# A nanobody on the helical face of a GntR-type protein

The surface covered by this nanobody was a largely helical patch of a bacterial HTH gntR-type domain-containing protein, mixing acidic, polar and hydrophobic side chains. All structures and binding outcomes here came from computation, and none was measured.

Target sequence: MESVTNLREMVLAQLRSRIVSGEAAPGTIYSVPAVATEMGMSTTPVREALLELSRTGLVAPLRNRGFRVEAATPKDLENQFDVRIMLEAGALVAVARAGLTDAAPLIELADAVAAAVKAGNVADYIETDRRFHEALVSRANNPLLTRMIMDLRADMRLYGINSPEGLERQRASVSEHYEMIELAQTRQTEAIAALITRHIESWKPLLTAALQDVSAGSARARA

Starting nanobody: QVQLVESGGGVVQPGRSLRLSCAASGSLSGLISMGWYRQAPGKQRELVASIIADSGRLNYADSVKGRFTISRDNSKNTMYLQMNSLKPEDTAVYYCYARLLLDSYNAPRPSETYWGQGTQVTVSS

Residues are numbered sequentially along each chain, without an antibody numbering scheme. Initially, the binder's Ser33, Ser50 and Tyr97 hydrogen-bonded to target Glu182. Its framework reached target Thr186 and Gln188, while CDR3 extended toward target Asp111 and Lys118. Each round modified the parent sequence, the best design up to that point.

## Round 1: Ile32Ser + Pro110Ile

The binder with Ile32Ser + Pro110Ile was predicted to underperform the parent sequence badly. In CDR1, Ile32 had packed against target Ser175 and Tyr178, and in CDR3, Pro110 had rested on target Asp111 and Ala115. No reliable pose emerged, so lost packing and lost loop rigidity were both possible causes.

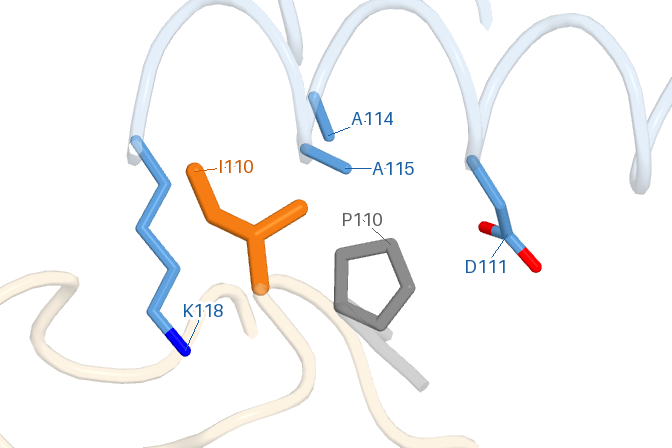
Pro110Ile near target Asp111, Ala114, Ala115 and Lys118, with the old side chain gray, the new one orange and target residues blue. Only one of the repeated predictions is pictured each time, with dashes for its possible hydrogen bonds; the description keeps to bonds found in a majority of the models.

## Round 2: Asp54Arg + Arg99His

With Asp54Arg + Arg99His, the binder was expected to bind about as before. In CDR2, Arg54 traded a hydrogen bond to target Ser175 for packing against it and Ala172. In CDR3, His99 stayed against target Tyr178 but lacked arginine's salt bridge to Asp111. Gains and losses may have cancelled, and the parent sequence was kept.

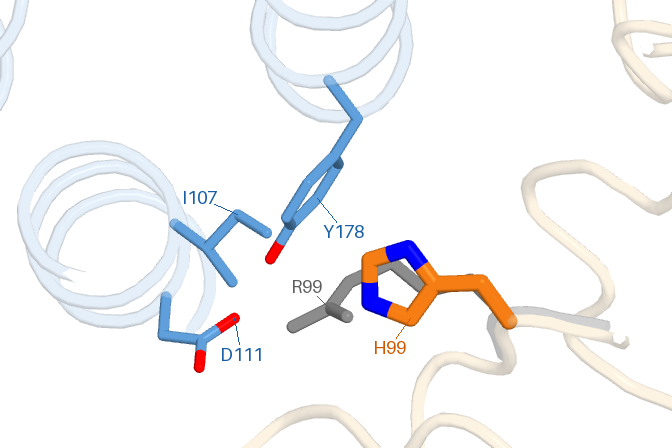
Arg99His near target Ile107, Asp111 and Tyr178.

## Round 3: Ser50Asn + Arg57Tyr

Ser50Asn + Arg57Tyr left a much weaker predicted binder. These CDR2 replacements altered a hydrogen-bond donor to target Glu182 and removed a salt bridge to target Glu179. The variant could not be placed confidently, and their effects could not be separated.

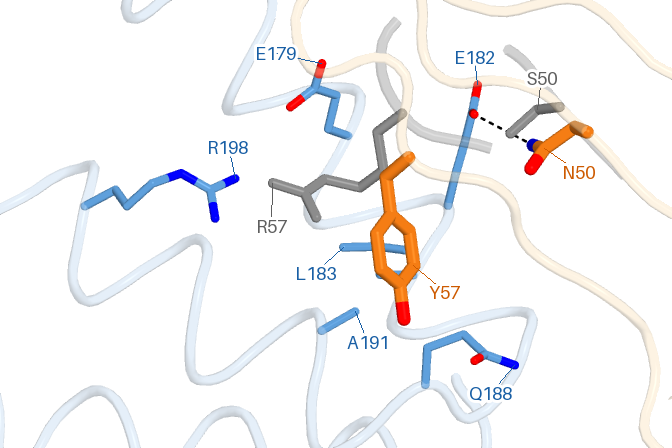
Ser50Asn + Arg57Tyr near target Glu179, Glu182, Leu183, Gln188, Ala191 and Arg198.

## Round 4: Ile32Thr + Arg57His

Once Ile32Thr + Arg57His was introduced, the modelled interaction weakened sharply. Threonine offered less hydrophobic surface to target Tyr178, and histidine was a poor substitute in the salt bridge to Glu179. Either might have mattered, but there was no dependable pose to inspect.

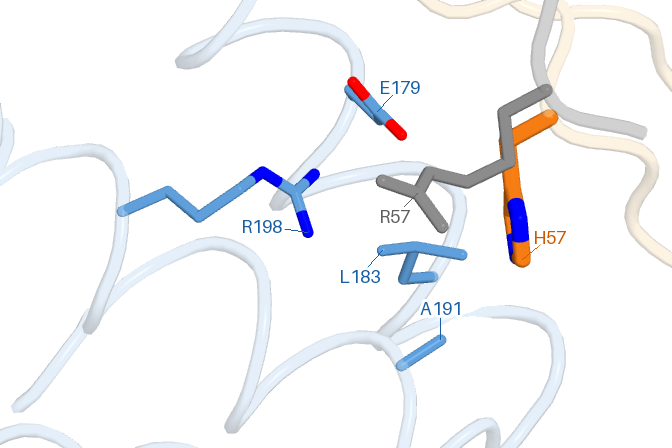
Arg57His near target Glu179, Leu183, Ala191 and Arg198.

## Round 5: Arg57Tyr + Glu112Pro

The binder with Arg57Tyr + Glu112Pro was predicted to outbind the parent sequence, and both replacements were carried forward. Arg57 had paired with target Glu179 but also lay near the like-charged Arg198. Tyr57 instead packed on target Leu183 and Ala191, while binder Tyr37 and Asn59 gained hydrogen bonds to target Gln185 and Thr186, respectively.

Position 112 in CDR3 made no lasting contact before or after, though proline may have stiffened the loop. Neither replacement could be credited alone, but tyrosine at 57 was evidently workable despite round 3.

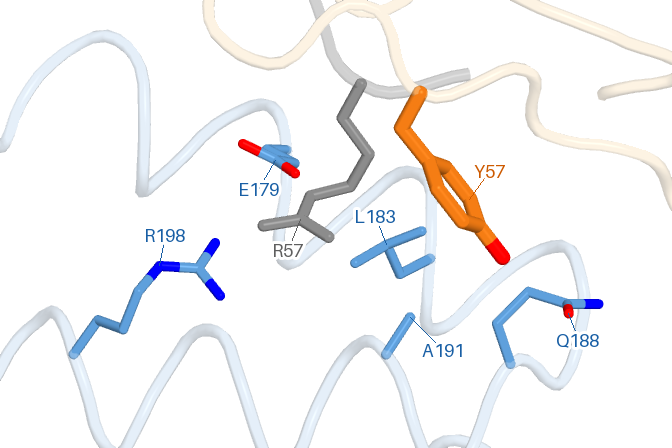
Arg57Tyr near target Glu179, Leu183, Gln188, Ala191 and Arg198.

## Round 6: Ile32Lys + Tyr57Phe

With Ile32Lys + Tyr57Phe, the binder was expected to bind far more loosely, and its placement was uncertain. Phenylalanine retained the ring that had met target Leu183 and Ala191, so the new charge facing target Tyr178 was the likelier, though unproven, cause.

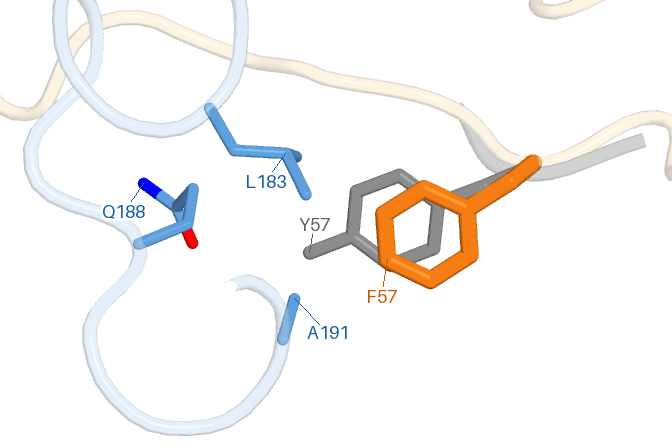
Tyr57Phe, overlaid on the parent's pose, near target Leu183, Gln188 and Ala191.

## Round 7: Asn59Asp + Tyr97His

Asn59Asp + Tyr97His left the binder far weaker in the prediction, with no trustworthy pose. Asn59 in CDR2 had touched target Leu183 and hydrogen-bonded to Thr186, while Tyr97 in CDR3 had bonded to target Glu182. Aspartate added negative charge near an acidic helix, and histidine may have been too short to replace tyrosine.

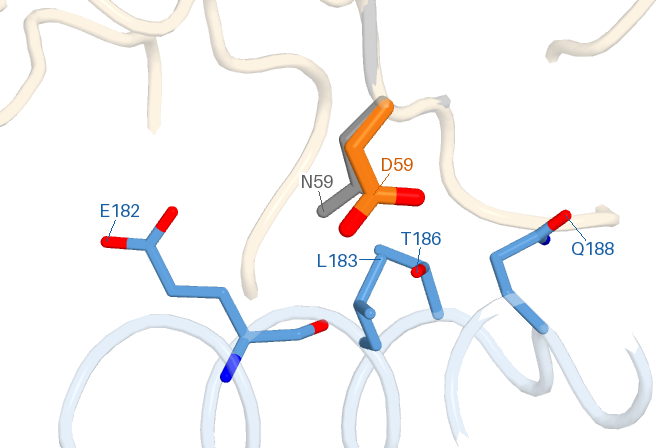
Asn59Asp, overlaid on the parent's pose, near target Glu182, Leu183, Thr186 and Gln188.

## Round 8: Ile52Phe + Tyr57Met

Once Ile52Phe + Tyr57Met was introduced, the computed interaction strengthened, and this variant became the parent sequence. In CDR2, Ile52 had touched only target Glu179, whereas Phe52 also covered Glu182 and Leu183. Met57 merely grazed target Leu183 and Ala191. The broad ring plausibly supplied the gain, although the replacements were not tested separately.

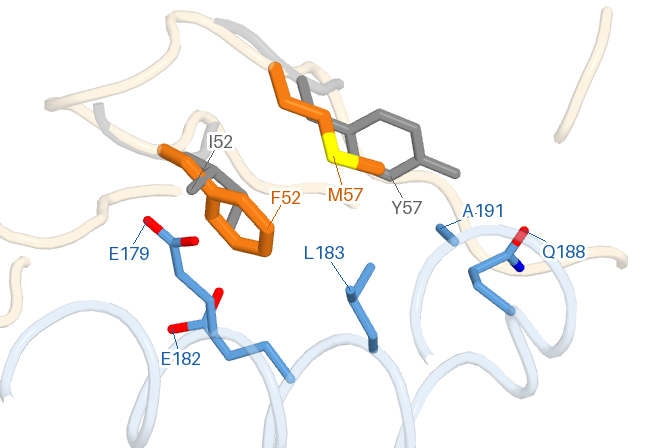
Ile52Phe + Tyr57Met near target Glu179, Glu182, Leu183, Gln188 and Ala191.

## Round 9: Phe52Leu + Tyr97Trp

The binder with Phe52Leu + Tyr97Trp fell far short of the parent sequence in predicted binding. Leu52 reached only target Glu179, and Trp97 lay against Glu182 without the hydrogen bond. Binder Asn59 and Tyr60 also lost hydrogen bonds. A new salt bridge from binder Asp62 to target Arg187 apparently did not compensate.

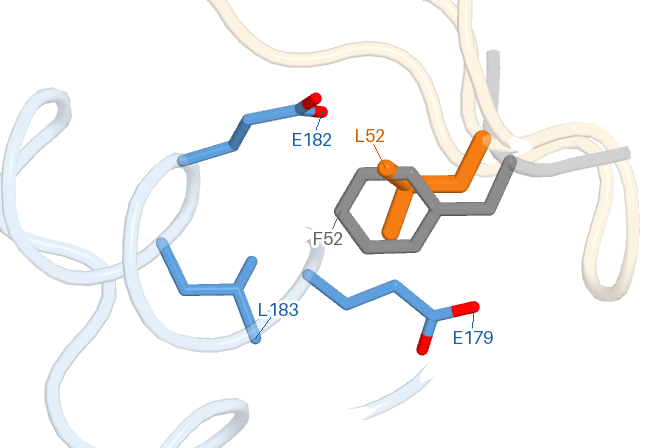
Phe52Leu near target Glu179, Glu182 and Leu183.

## Round 10: Ile32Leu + Arg109Pro

With Ile32Leu + Arg109Pro, modelled binding stayed about the same, and the parent sequence was retained. Leucine preserved the packing on target Ser175 and Tyr178, suggesting that a similar hydrophobic side chain sufficed. Neither arginine nor proline at CDR3 position 109 held a steady contact.

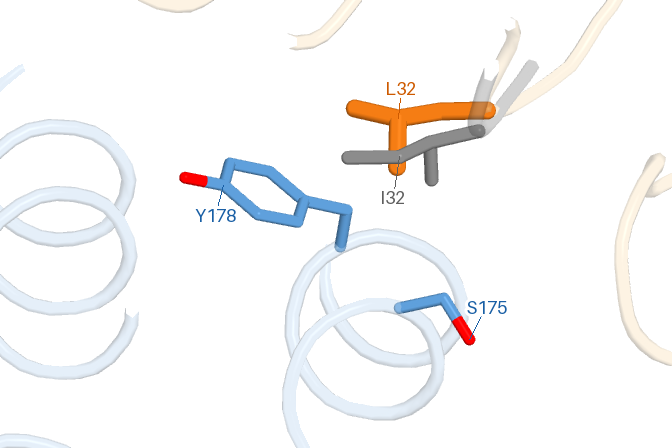
Ile32Leu near target Ser175 and Tyr178.

## Round 11: Phe52His + Asp54Tyr

Phe52His + Asp54Tyr left a much poorer predicted binder, lacking a credible pose. Histidine offered a smaller, more polar ring to target Glu179, Glu182 and Leu183, while tyrosine added bulk where Asp54 had only brushed target Ser175. Either could have contributed.

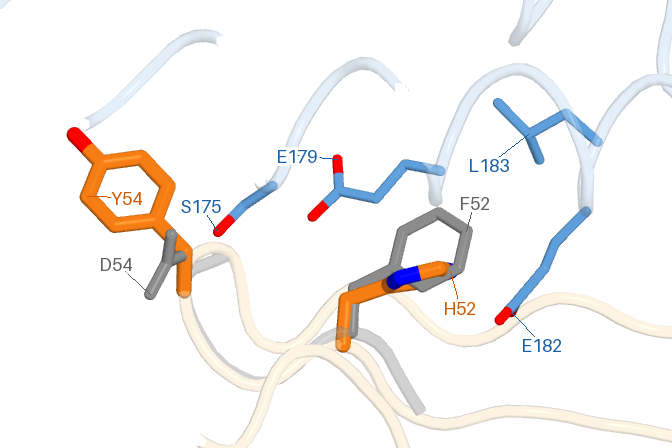
Phe52His + Asp54Tyr, overlaid on the parent's pose, near target Ser175, Glu179, Glu182 and Leu183.

## Round 12: Phe52Arg

Once Phe52Arg was introduced, the predicted interaction weakened. Arginine formed a salt bridge with target Glu179 but gave up the packing on Glu182 and Leu183. The pose shifted, and binder Ser50 lost its bond to Glu182. Coverage of the helix seemed to matter more here than charge pairing.

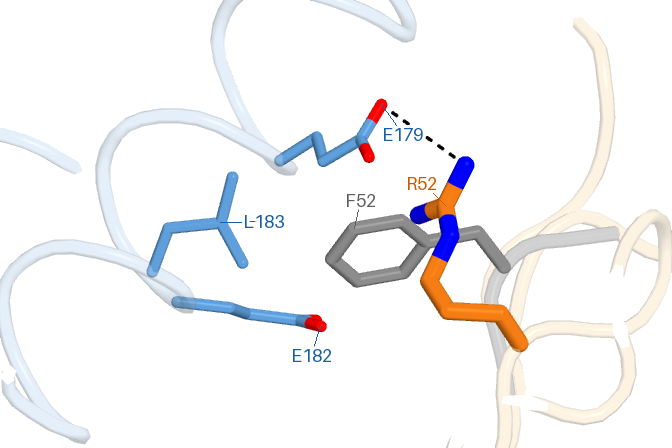
Phe52Arg near target Glu179, Glu182 and Leu183.

## Round 13: Phe52Lys

The binder with Phe52Lys was computed to underperform the parent sequence by a wide margin. Lysine likewise paired with target Glu179 and left Glu182 and Leu183 untouched. Binder Ser33 lost its bond to Glu182 and Ile32 its packing on target Tyr178, suggesting that the ring had also helped seat its neighbours.

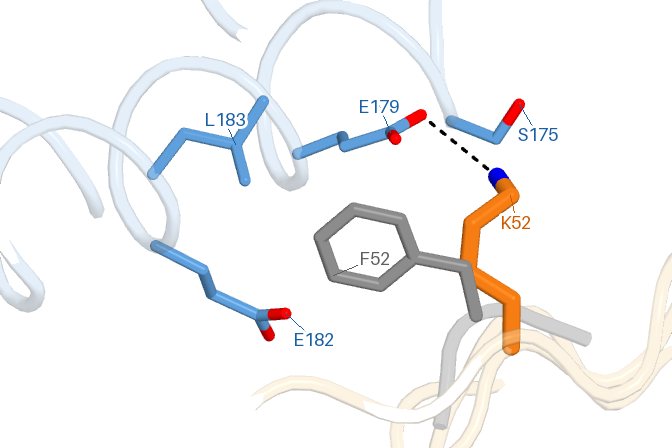
Phe52Lys near target Ser175, Glu179, Glu182 and Leu183.

## Round 14: Ser50Asn

With Ser50Asn, the binder was expected to bind more loosely. Asparagine kept the hydrogen bond to target Glu182, but binder Tyr37, Leu47 and Asn59 lost contacts with target Gln185, Glu182 and Thr186, respectively. The larger side chain probably crowded this site, which may also have contributed in round 3.

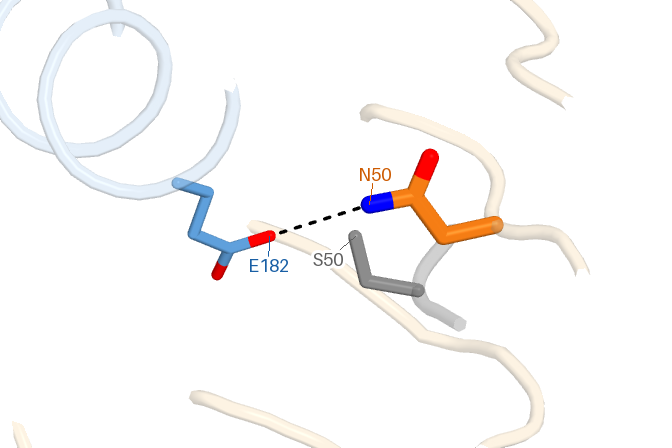
Ser50Asn beside target Glu182.

## Round 15: Arg109Lys

Arg109Lys left a stronger predicted binder and was carried forward. Arginine had held no steady contact, whereas lysine packed against target Asp111 and formed a salt bridge with it. Since the charge was unchanged, the gain probably reflected a better geometric fit.

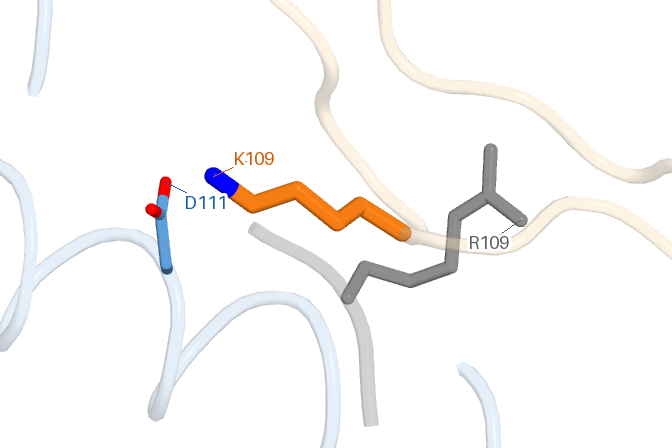
Arg109Lys beside target Asp111.

## Round 16: Asp54Tyr + Ala107Phe

Once Asp54Tyr + Ala107Phe was introduced, the modelled interaction weakened. Tyr54 removed a like charge near target Glu179 and packed on Ala172 and Ser175. In CDR3, Ala107 had grazed target Lys118, but Phe107 found no stable partner. Binder Ile32 and Leu101 lost packing on target Ser175 and Val174, respectively, so the added bulk may have unsettled the loops.

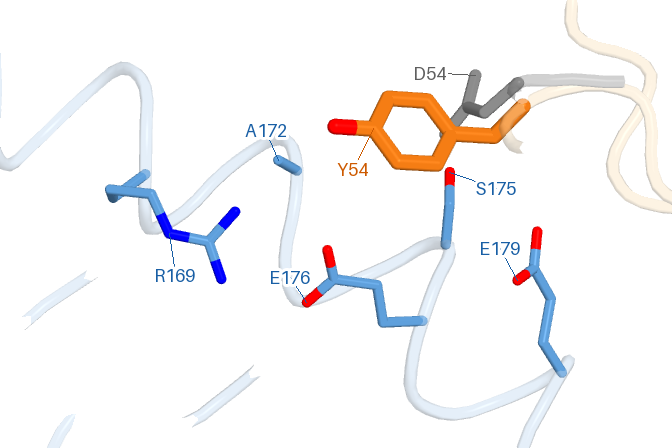
Asp54Tyr near target Arg169, Ala172, Ser175, Glu176 and Glu179.

## Round 17: Phe52Ser + Asn59Arg

The binder with Phe52Ser + Asn59Arg was predicted to fall far below the parent sequence, and no convincing pose was found. Serine removed the ring over target Glu179, Glu182 and Leu183, while arginine replaced the compact amide bonded to target Thr186. Both changes plausibly hurt.

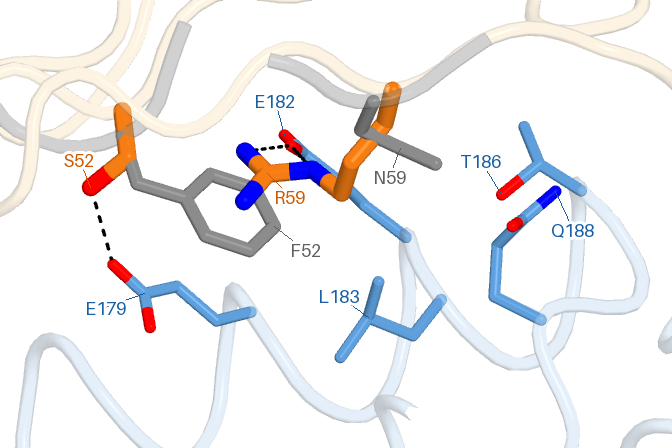
Phe52Ser + Asn59Arg near target Glu179, Glu182, Leu183, Thr186 and Gln188.

## What the target wanted

The best design came from round 15 and carried Ile52Phe + Arg57Met + Arg109Lys + Glu112Pro. It was predicted to bind far better than the starting nanobody, with a confidently modelled interface.

Final nanobody: QVQLVESGGGVVQPGRSLRLSCAASGSLSGLISMGWYRQAPGKQRELVASIFADSGMLNYADSVKGRFTISRDNSKNTMYLQMNSLKPEDTAVYYCYARLLLDSYNAPKPSPTYWGQGTQVTVSS

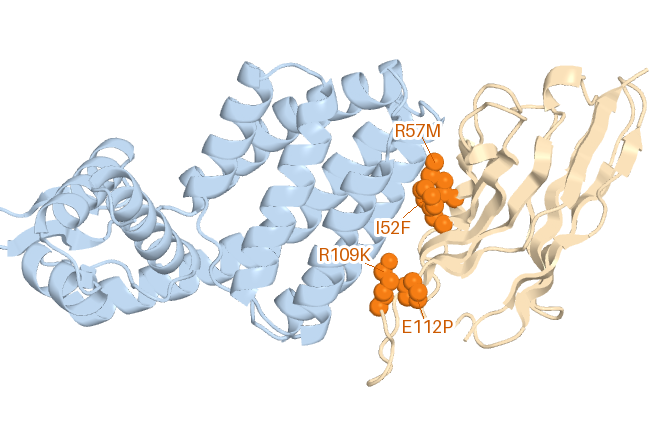
The final complex, with the target pale blue, the binder pale orange and side chains that differ from the start as orange spheres.

The predictions favored surrounding target Glu182 with hydroxyl groups from binder Ser33, Ser50 and Tyr97, with Phe52 lying across target Glu179, Glu182 and Leu183. They also favored Lys109 opposite target Asp111 and isoleucine or leucine at binder position 32 against target Tyr178. Binder Asn59 held target Thr186, and framework residues Tyr60, Asp62 and Lys65 bonded to target Gln188. Position 57 did not need a positive charge.

The clearest replacements to avoid were a basic side chain at 52 and asparagine at 50, each predicted to weaken binding on its own. Polar residues at 32 and changes at 59 or 97 also fared poorly, though only in pairs. On this acidic helix, the predictions favored a new salt bridge only when it did not come at the cost of close packing.